The target is gamma-hexachlorocyclohexane dehydrochlorinase.

Target sequence: METADLQDVLRRLDLLESERAVRAVKAHYMQWADEKRRLGMGELFWDDAVWEELDHGGATIPGARWVGRDAIAQMFNESPDRLSFTVHYLTNEKITVVGDTAVGRWKLLEPCTVRDETAVWQGGHYIDDFERRDGVWKISHLRLTLDFQTPYHEGWLRAPFLESAQS

Starting antibody, heavy-chain then light-chain variable domain, each numbered sequentially from its first residue: VH: QVQLQQSGAELMKPGASVKISCKATGYTLTVYEIEWVKQRPGHGLEWIGEILLIDGKTHYNEKFKGKATFTADKSSNTAYMQLSSLTSEDSAVYYCARSLVLYGVDLAYWGQGTSVTVSS VL: DIKMTQSPSSMYASLGERVTITCKASQDISNKFNWFQQKPGKSPKTLIYRATDLMDGVPSRFSGSGSGQDYSLTISSLEYEDMGIYYCLQSDSKPKTFGSGTKLEIK

Computed backbone of the complex, before any changes:
Amino acid sequence: METADLQDVLRRLDLLESERAVRAVKAHYMQWADEKRRLGMGELFWDDAVWEELDHGGATIPGARWVGRDAIAQMFNESPDRLSFTVHYLTNEKITVVGDTAVGRWKLLEPCTVRDETAVWQGGHYIDDFERRDGVWKISHLRLTLDFQTPYHEGWLRAPFLESAQS
Amino acid sequence: QVQLQQSGAELMKPGASVKISCKATGYTLTVYEIEWVKQRPGHGLEWIGEILLIDGKTHYNEKFKGKATFTADKSSNTAYMQLSSLTSEDSAVYYCARSLVLYGVDLAYWGQGTSVTVSS
Amino acid sequence: DIKMTQSPSSMYASLGERVTITCKASQDISNKFNWFQQKPGKSPKTLIYRATDLMDGVPSRFSGSGSGQDYSLTISSLEYEDMGIYYCLQSDSKPKTFGSGTKLEIK
Repeated sequence: METADLQDVLRRLDLLESERAVRAVKAHYMQWADEKRRLGMGELFWDDAVWEELDHGGATIPGARWVGRDAIAQMFNESPDRLSFTVHYLTNEKITVVGDTAVGRWKLLEPCTVRDETAVWQGGHYIDDFERRDGVWKISHLRLTLDFQTPYHEGWLRAPFLESAQS
Repeated sequence: QVQLQQSGAELMKPGASVKISCKATGYTLTVYEIEWVKQRPGHGLEWIGEILLIDGKTHYNEKFKGKATFTADKSSNTAYMQLSSLTSEDSAVYYCARSLVLYGVDLAYWGQGTSVTVSS
Repeated sequence: DIKMTQSPSSMYASLGERVTITCKASQDISNKFNWFQQKPGKSPKTLIYRATDLMDGVPSRFSGSGSGQDYSLTISSLEYEDMGIYYCLQSDSKPKTFGSGTKLEIK
């Protein structure tokens, strides 16, 4: 095997291992969010990371942006008070790795309970940025966009979202 | 941009009832509450209660139980507050405000206010 | 009910001055705390949520600080448009309760 062939094999292996590592970080995010790990969620994020929810126009929903690991961890420390039950299901995975950066895309389905009172179906998609620093992959920018959010008893046919009246 | 539009000023007689509307416009892609707040001249701000629009569940300040009743029409994105058995103590400006409950942004956006005046 | 003790009730300050308004909760409210500004004849406007986070469009001269029971709003350099009444709110327990307000006037 020529040296160029070995270098190509090692490069391809690094890409596959990096994709596996990114998938593991996202899988831990889903699992730990459901387990209510609170401040412990911060370990999945770089110290300068951003967590945000976007509307369909790509603008940040007011109040739905946290900058830095400590702010994100505190958000997860408080979220169980607002979402007492969650189960996060991911589908339609696409992970693209380029060197020490990656972008991951997933669909989300999340049955949940709001404030111990209201069963809600919500779902949407993630477009997340990941970075490798010192051999470790973590989230650098998480972007969630909801496609629907509806009471369990109504479903998306009757009320996929609360519609705002136009003038 | 989220906006809350309230119904207009009301001149009411003692003992009557009044119903104030609060219509949200703009993107409403999140679970949220409509909060109701009373302001009398010189008396600051007083929380009346809230309604969660997704299921219509309510919480009232005990001080206003029996006085205020909240309803909502989710299809028109409109919340209502009815004040019953009006007295001069009910003369105030009433605000609605939107809380982004999933993000912990309480009273994030405010309506323009509805003046209620109770006179003989 | 959680009592919110807001100080001062009123104050005068000069343009460009650093202004601090405080609010003390009768118990730990875990940063479930907001600051509002109300200008004469207008509805309240939310400035700060979650104790420290600025609402979009709020000038960077405004900042919130504090934790537990003790919270502060600071205006780093006072401008004429900052005159009005400032209210705090706790939302940790129901009923949600406001402070009594601080009237800010410019000399």

Every structure and every change in binding described here is a model's prediction; none of it has been measured.

### Heavy-chain L29T

What happens if Leu29, in the first heavy-chain CDR, gives up its greasy side chain for the small, polar one of threonine? Computed binding stays about level, so the starting design remains the incumbent. Leu29 rests against the target's Phe161. Thr29 instead hydrogen-bonds to the target's Gln149, but nearby heavy-chain contacts fade, including Tyr32 against Leu162 and the His59 hydrogen bond to Glu117. The gain and the losses may roughly cancel.

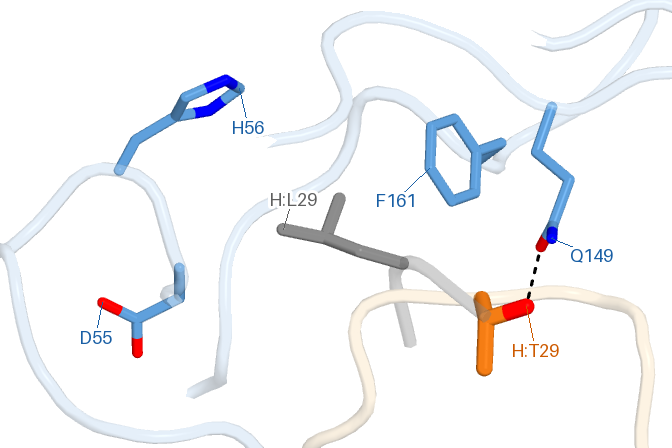
Heavy-chain L29T, with the old side chain in gray, the new one in orange and the target's Asp55, His56, Gln149 and Phe161 in blue. These views use one predicted model apiece and draw its polar contacts as dashes; only those that persist from model to model count as bonds in the text.

### Heavy-chain L29V

Would a smaller greasy residue at the same position do better than leucine? This candidate also leaves computed binding about where it was, and the incumbent stands. Where Leu29 lies firmly along the target's Phe161, Val29 only grazes Phe161 and Gln149. Valine is shorter, which probably explains the looser touch, and the flat result suggests that the leucine contact was contributing little.

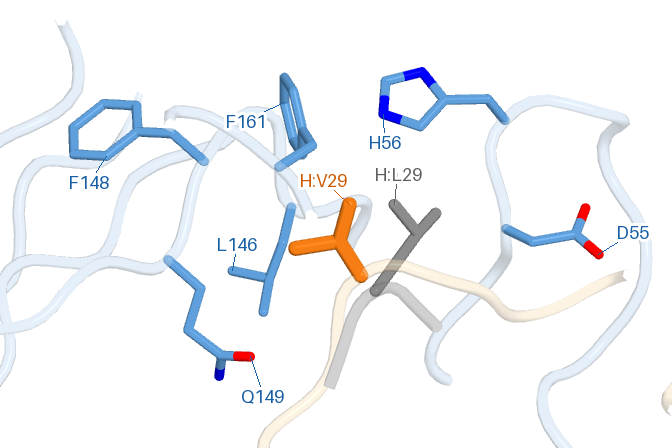
Heavy-chain L29V beside the target's Asp55, His56, Leu146, Phe148, Gln149 and Phe161.

### Heavy-chain T30A

One residue along, can Thr30 be trimmed to alanine? Computed binding hardly moves, and the swap is not kept. Thr30 has only light contact with the target's Ile61 and Gln149. Ala30 sits closer to Gln149 and hydrogen-bonds to it through its own backbone, while heavy-chain Leu29 and Tyr32 lose their hold on Phe161 and Leu162. The threonine side chain seems dispensable here.

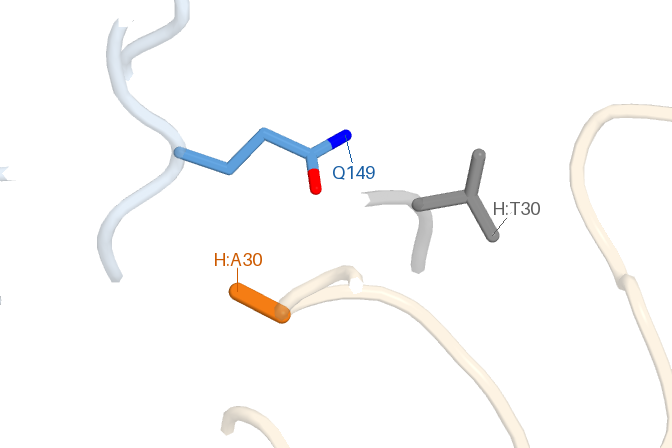
Heavy-chain T30A beside the target's Gln149, with the old binder laid onto the new pose.

### Heavy-chain T28Y + T30A + E33D

Now three swaps land together in the first heavy-chain CDR: a large aromatic at 28, alanine again at 30, and a shorter acid at 33. Does the combination help? Yes: computed binding goes up, and this candidate becomes the incumbent.

Thr28 merely brushes the target's Leu162 and Glu163. Tyr28 spreads over Asp55, Ile61, Leu162, Glu163 and Ser164, and shares a backbone-to-backbone hydrogen bond with Glu163. Asp33 keeps the salt bridge that Glu33 made to the target's Arg115. T30A alone was neutral, so the rise probably needs one or both of the other swaps; the larger surface of Tyr28 is a plausible contributor, though no candidate isolates it.

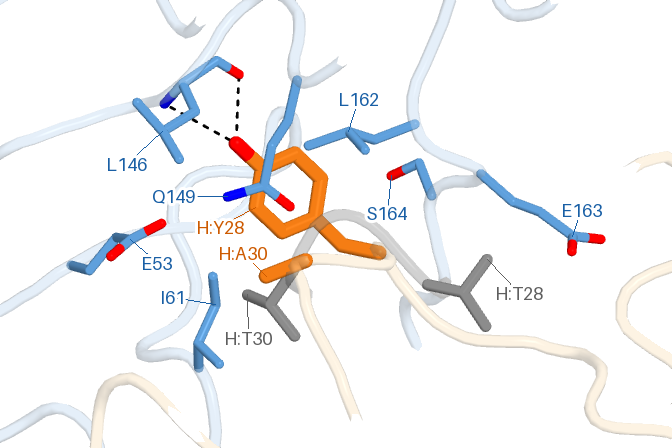
Heavy-chain T28Y and T30A beside the target's Glu53, Ile61, Leu146, Gln149, Leu162, Glu163 and Ser164.

### Heavy-chain E50S

Glu50, in the second heavy-chain CDR, is acidic. What if it becomes a small, neutral serine? Computed binding goes up again, and Ser50 is carried forward. This is a surprise on contacts alone, because Glu50 forms a salt bridge with the target's Arg115 and Ser50 makes no lasting contact with the target at all. Heavy-chain Asp33 still pairs with that arginine, so a second acid may have been more burden than benefit.

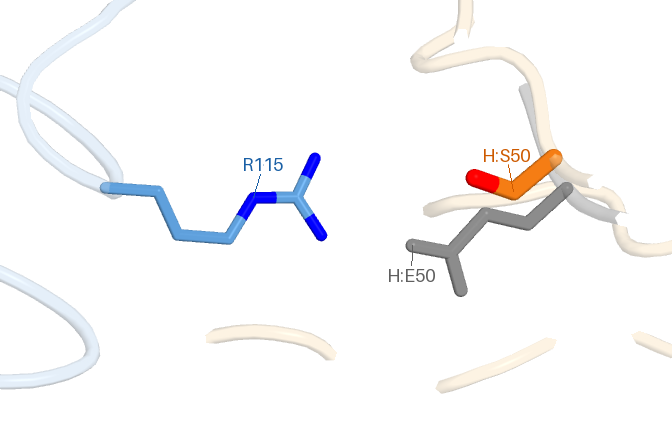
Heavy-chain E50S beside the target's Arg115.

### Heavy-chain L102E

Leu102 sits in the third heavy-chain CDR. Could a charged glutamate take its place? Computed binding goes down by a large margin, and the incumbent keeps its leucine. Much of the old contact survives: residue 102 still rests on the target's Leu83 and still hydrogen-bonds to Arg82 through its backbone. Glu102 even adds a hydrogen bond to Gln149. But it also brings a negative charge near the target's Glu53, and that repulsion is a likely part of the cost.

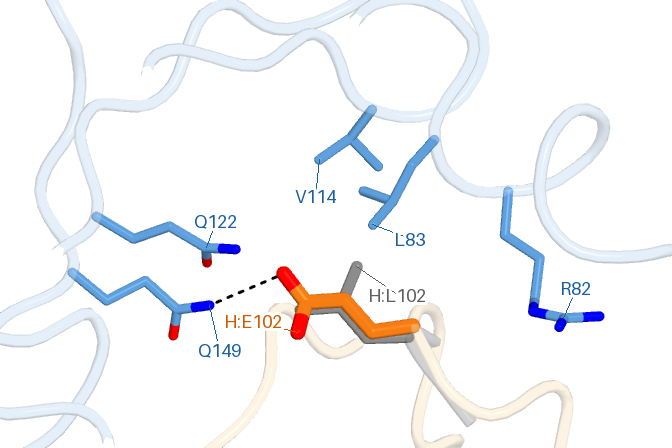
Heavy-chain L102E beside the target's Arg82, Leu83, Val114, Gln122 and Gln149.

### Heavy-chain V101T

Valine and threonine are nearly the same size, so does it matter which one fills position 101, next door in the same loop? It does: computed binding goes down, and Val101 stays. The valine lies against the target's Arg115, whereas Thr101 makes only glancing contact with Arg82 and Arg115. Heavy-chain Tyr103 also loses its contact with the target's Trp66. With size so similar, the added polarity is the likelier culprit.

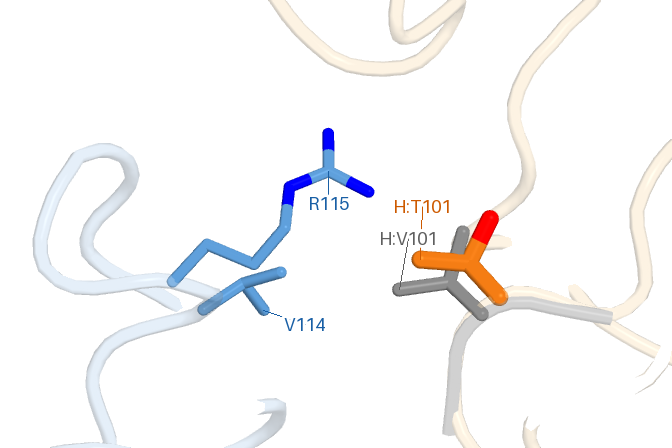
Heavy-chain V101T beside the target's Val114 and Arg115.

### Heavy-chain Y27W

Tyr27 lies at the start of the first heavy-chain CDR. Does a bigger aromatic, tryptophan, reach more of the target? Computed binding is essentially unchanged, and the incumbent keeps its tyrosine. Tyr27 has only a slight touch on the target's Glu163, and Trp27 settles into no lasting contact. A residue this marginal to the interface probably has little to win or lose.

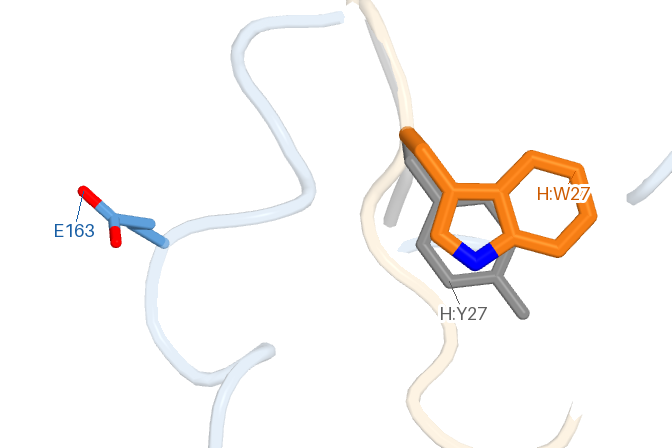
Heavy-chain Y27W beside the target's Glu163.

### Heavy-chain A30S + D33S + K57V

What if serine replaces both Ala30 and Asp33 while, in the second CDR, Lys57 becomes valine? Computed binding goes down, and all three swaps are dropped. Asp33 loses its salt bridge to the target's Arg115, with Ser33 making no lasting contact. Lys57 loses its hydrogen bond to the backbone of Glu117, and Val57 just skims Glu117 and Thr118. Ser30 no longer makes the backbone hydrogen bond to Gln149. Losing two charged side chains that face oppositely charged residues probably hurts, but the shares cannot be separated.

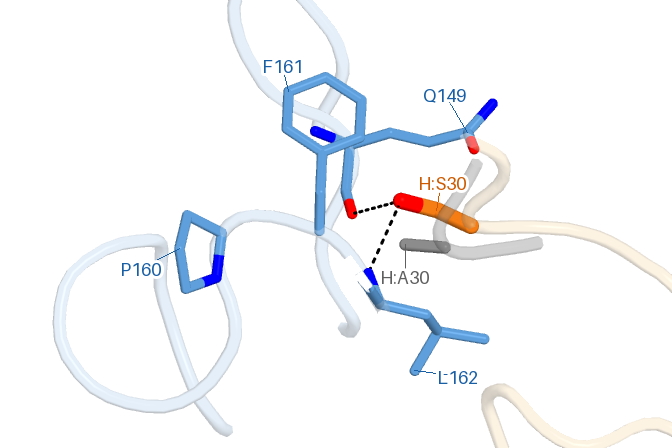
Heavy-chain A30S beside the target's Gln149, Pro160, Phe161 and Leu162.

### Heavy-chain Y103L

Tyr103, in the third heavy-chain CDR, is aromatic with a polar hydroxyl. Is leucine's greasiness enough to replace it? It is not: computed binding goes down, and Tyr103 remains. The tyrosine hydrogen-bonds to the target's Glu53 and lies against Glu53, Ile61, Ala64 and Trp66. Leu103 keeps only Ala64. Small gains by heavy-chain Tyr28 on Glu163 and Leu102 on Val114 do not make up the difference, probably because leucine offers neither the ring nor the hydroxyl.

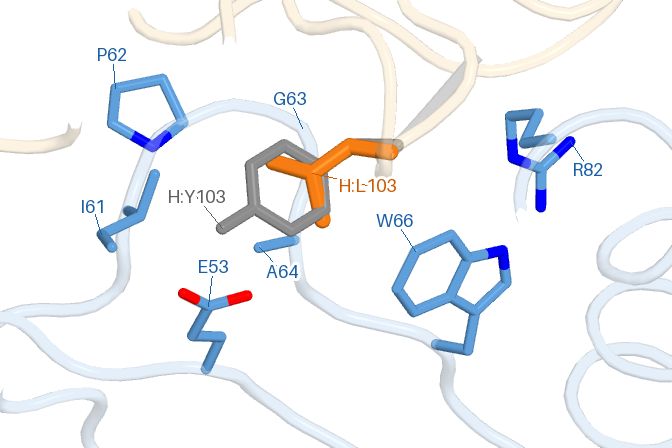
Heavy-chain Y103L beside the target's Glu53, Ile61, Pro62, Gly63, Ala64, Trp66 and Arg82.

### Heavy-chain Y28W + L100W, light-chain K32N

Can two tryptophans, at heavy-chain 28 and 100, succeed alongside an asparagine at light-chain 32? Computed binding goes down, so the incumbent is untouched. Tyr28 lies along the target's Ile61, Pro62 and Leu162, but Trp28 only skims Leu162. Residue 100 has slight contact with Pro62 either way. In the first light-chain CDR, Lys32 gives up its salt bridge to the target's Asp81, and the neutral Asn32 cannot replace it. That lost charge pair may matter, as may the weaker contact at 28; the swaps were not tested apart.

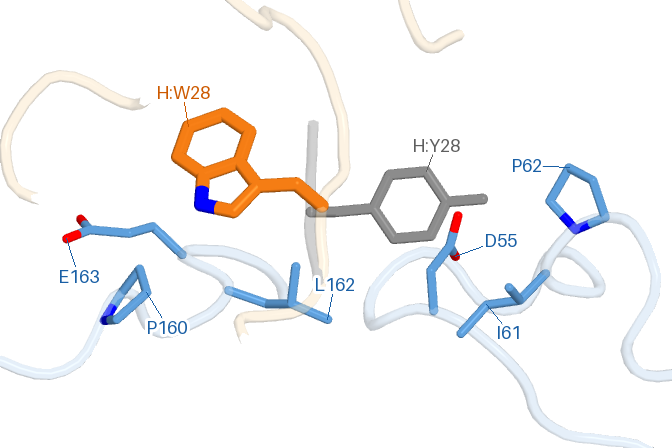
Heavy-chain Y28W beside the target's Asp55, Ile61, Pro62, Pro160, Leu162 and Glu163.

### Heavy-chain Y28D + K57V + Y103W

Suppose Tyr28 becomes an acid, Lys57 becomes valine and Tyr103 becomes tryptophan. Do they work as a set? Computed binding goes down, and none is kept. Asp28 gains a hydrogen bond to the target's His56 but gives up the contacts with Ile61, Pro62 and Leu162. Val57 again loses the hydrogen bond to the backbone of Glu117. Trp103 looks much like the tyrosine, keeping the Glu53 hydrogen bond and the contact with Trp66. The visible losses are therefore at 28 and 57, though that does not prove Trp103 harmless.

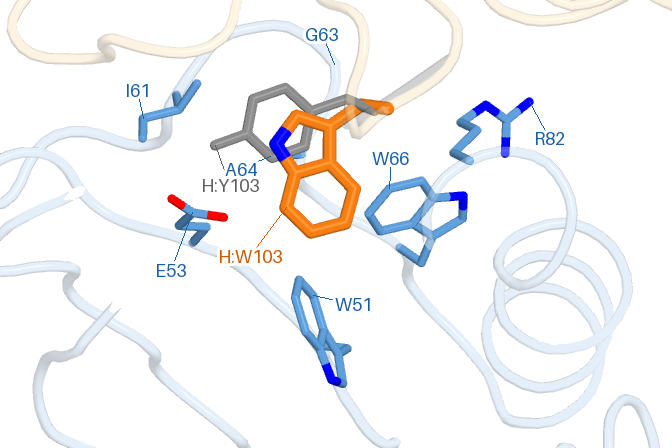
Heavy-chain Y103W beside the target's Trp51, Glu53, Ile61, Gly63, Ala64, Trp66 and Arg82.

### Heavy-chain L102W + Y103M, light-chain K32N

How does the third heavy-chain CDR cope with tryptophan at 102 and methionine at 103, while light-chain Lys32 becomes asparagine? Badly: computed binding goes down by a large margin, and the incumbent stays. The old residues hold the target's Leu83, Glu53 and Asp81, among others. For the new ones the model settles on no reliable placement, so their contacts cannot explain the fall, nor can it be assigned to any one swap.

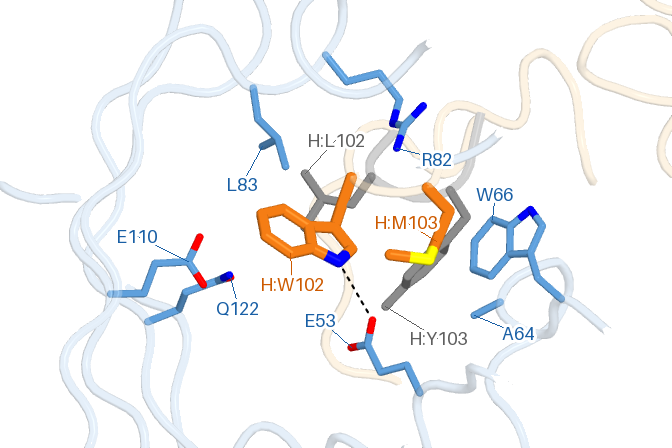
Heavy-chain L102W and Y103M beside the target's Glu53, Ala64, Trp66, Arg82, Leu83, Glu110 and Gln122.

### Heavy-chain L100D

Leu100 is also in that third CDR. Does turning it into an acid do damage? Computed binding stays about level, and the leucine is retained. Both Leu100 and Asp100 touch the target's Pro62 only lightly, while heavy-chain Tyr103 trades Ile61 for Trp51. Such a light contact probably leaves room for very different side chains.

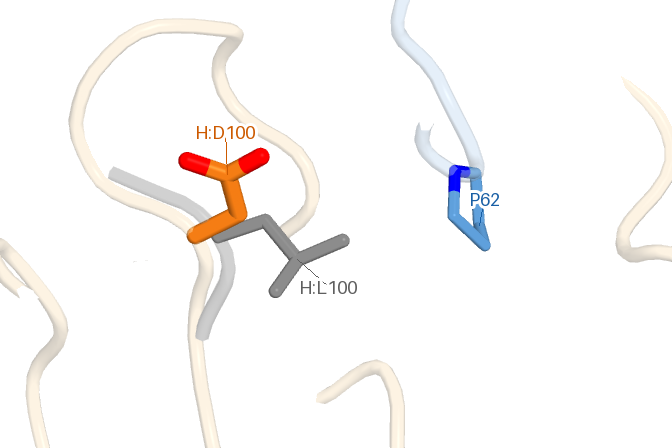
Heavy-chain L100D beside the target's Pro62.

### Heavy-chain L29T, on the current incumbent

This swap was neutral in the starting design. Does it behave the same now that 28, 30, 33 and 50 have changed? No: this time computed binding goes up, and Thr29 is carried forward. Leu29 now rests on the target's Ile61 and Leu162; Thr29 exchanges that for a hydrogen bond to Gln149. Heavy-chain Val31 loses its backbone hydrogen bond to the same glutamine. The polar match with Gln149 may help, but it also formed in the first attempt, so the contacts do not explain why the surroundings make the difference.

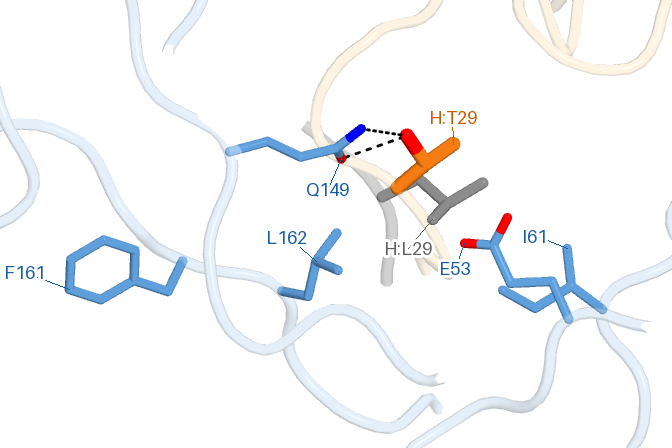
Heavy-chain L29T beside the target's Glu53, Ile61, Gln149, Phe161 and Leu162.

The best design overall is this one, carrying heavy-chain T28Y + L29T + T30A + E33D + E50S. Its computed binding is far above that of the starting antibody.

Final design: VH: QVQLQQSGAELMKPGASVKISCKATGYYTAVYDIEWVKQRPGHGLEWIGSILLIDGKTHYNEKFKGKATFTADKSSNTAYMQLSSLTSEDSAVYYCARSLVLYGVDLAYWGQGTSVTVSS VL: DIKMTQSPSSMYASLGERVTITCKASQDISNKFNWFQQKPGKSPKTLIYRATDLMDGVPSRFSGSGSGQDYSLTISSLEYEDMGIYYCLQSDSKPKTFGSGTKLEIK

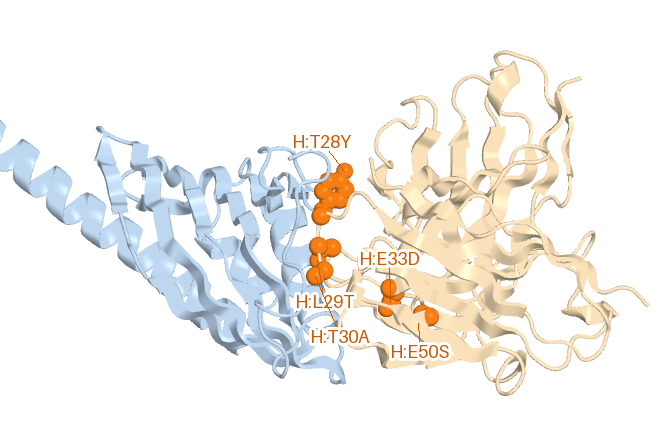
The whole final complex, with the target in pale blue, the binder in pale orange and the side chains that differ from the start as orange spheres.

### What this target wants from a binder

The predictions favor a third heavy-chain CDR that stays mostly as it began. Position 103 wants tyrosine, which combines a ring against Ala64 and Trp66 with a hydrogen bond to Glu53; leucine alone was worse. Position 102 wants a greasy leucine on Leu83, and a negative charge there, near Glu53, is the clearest thing to avoid. Position 101 prefers valine to threonine.

Arg115 favors one acid, at heavy-chain 33, without a second at 50, where serine did better. Lysines at heavy-chain 57 and light-chain 32 suit the acidic Glu117 and Asp81; their neutral replacements appeared only in losing combinations, so that advice is tentative.

In the first heavy-chain CDR, tyrosine at 28 offers broad contact, and alanine is accepted at 30. Threonine at 29 pays off only after the neighboring changes, a reminder to retry neutral swaps when the background shifts. Heavy-chain 27 and 100 matter little: each took a single very different or larger side chain without a clear change.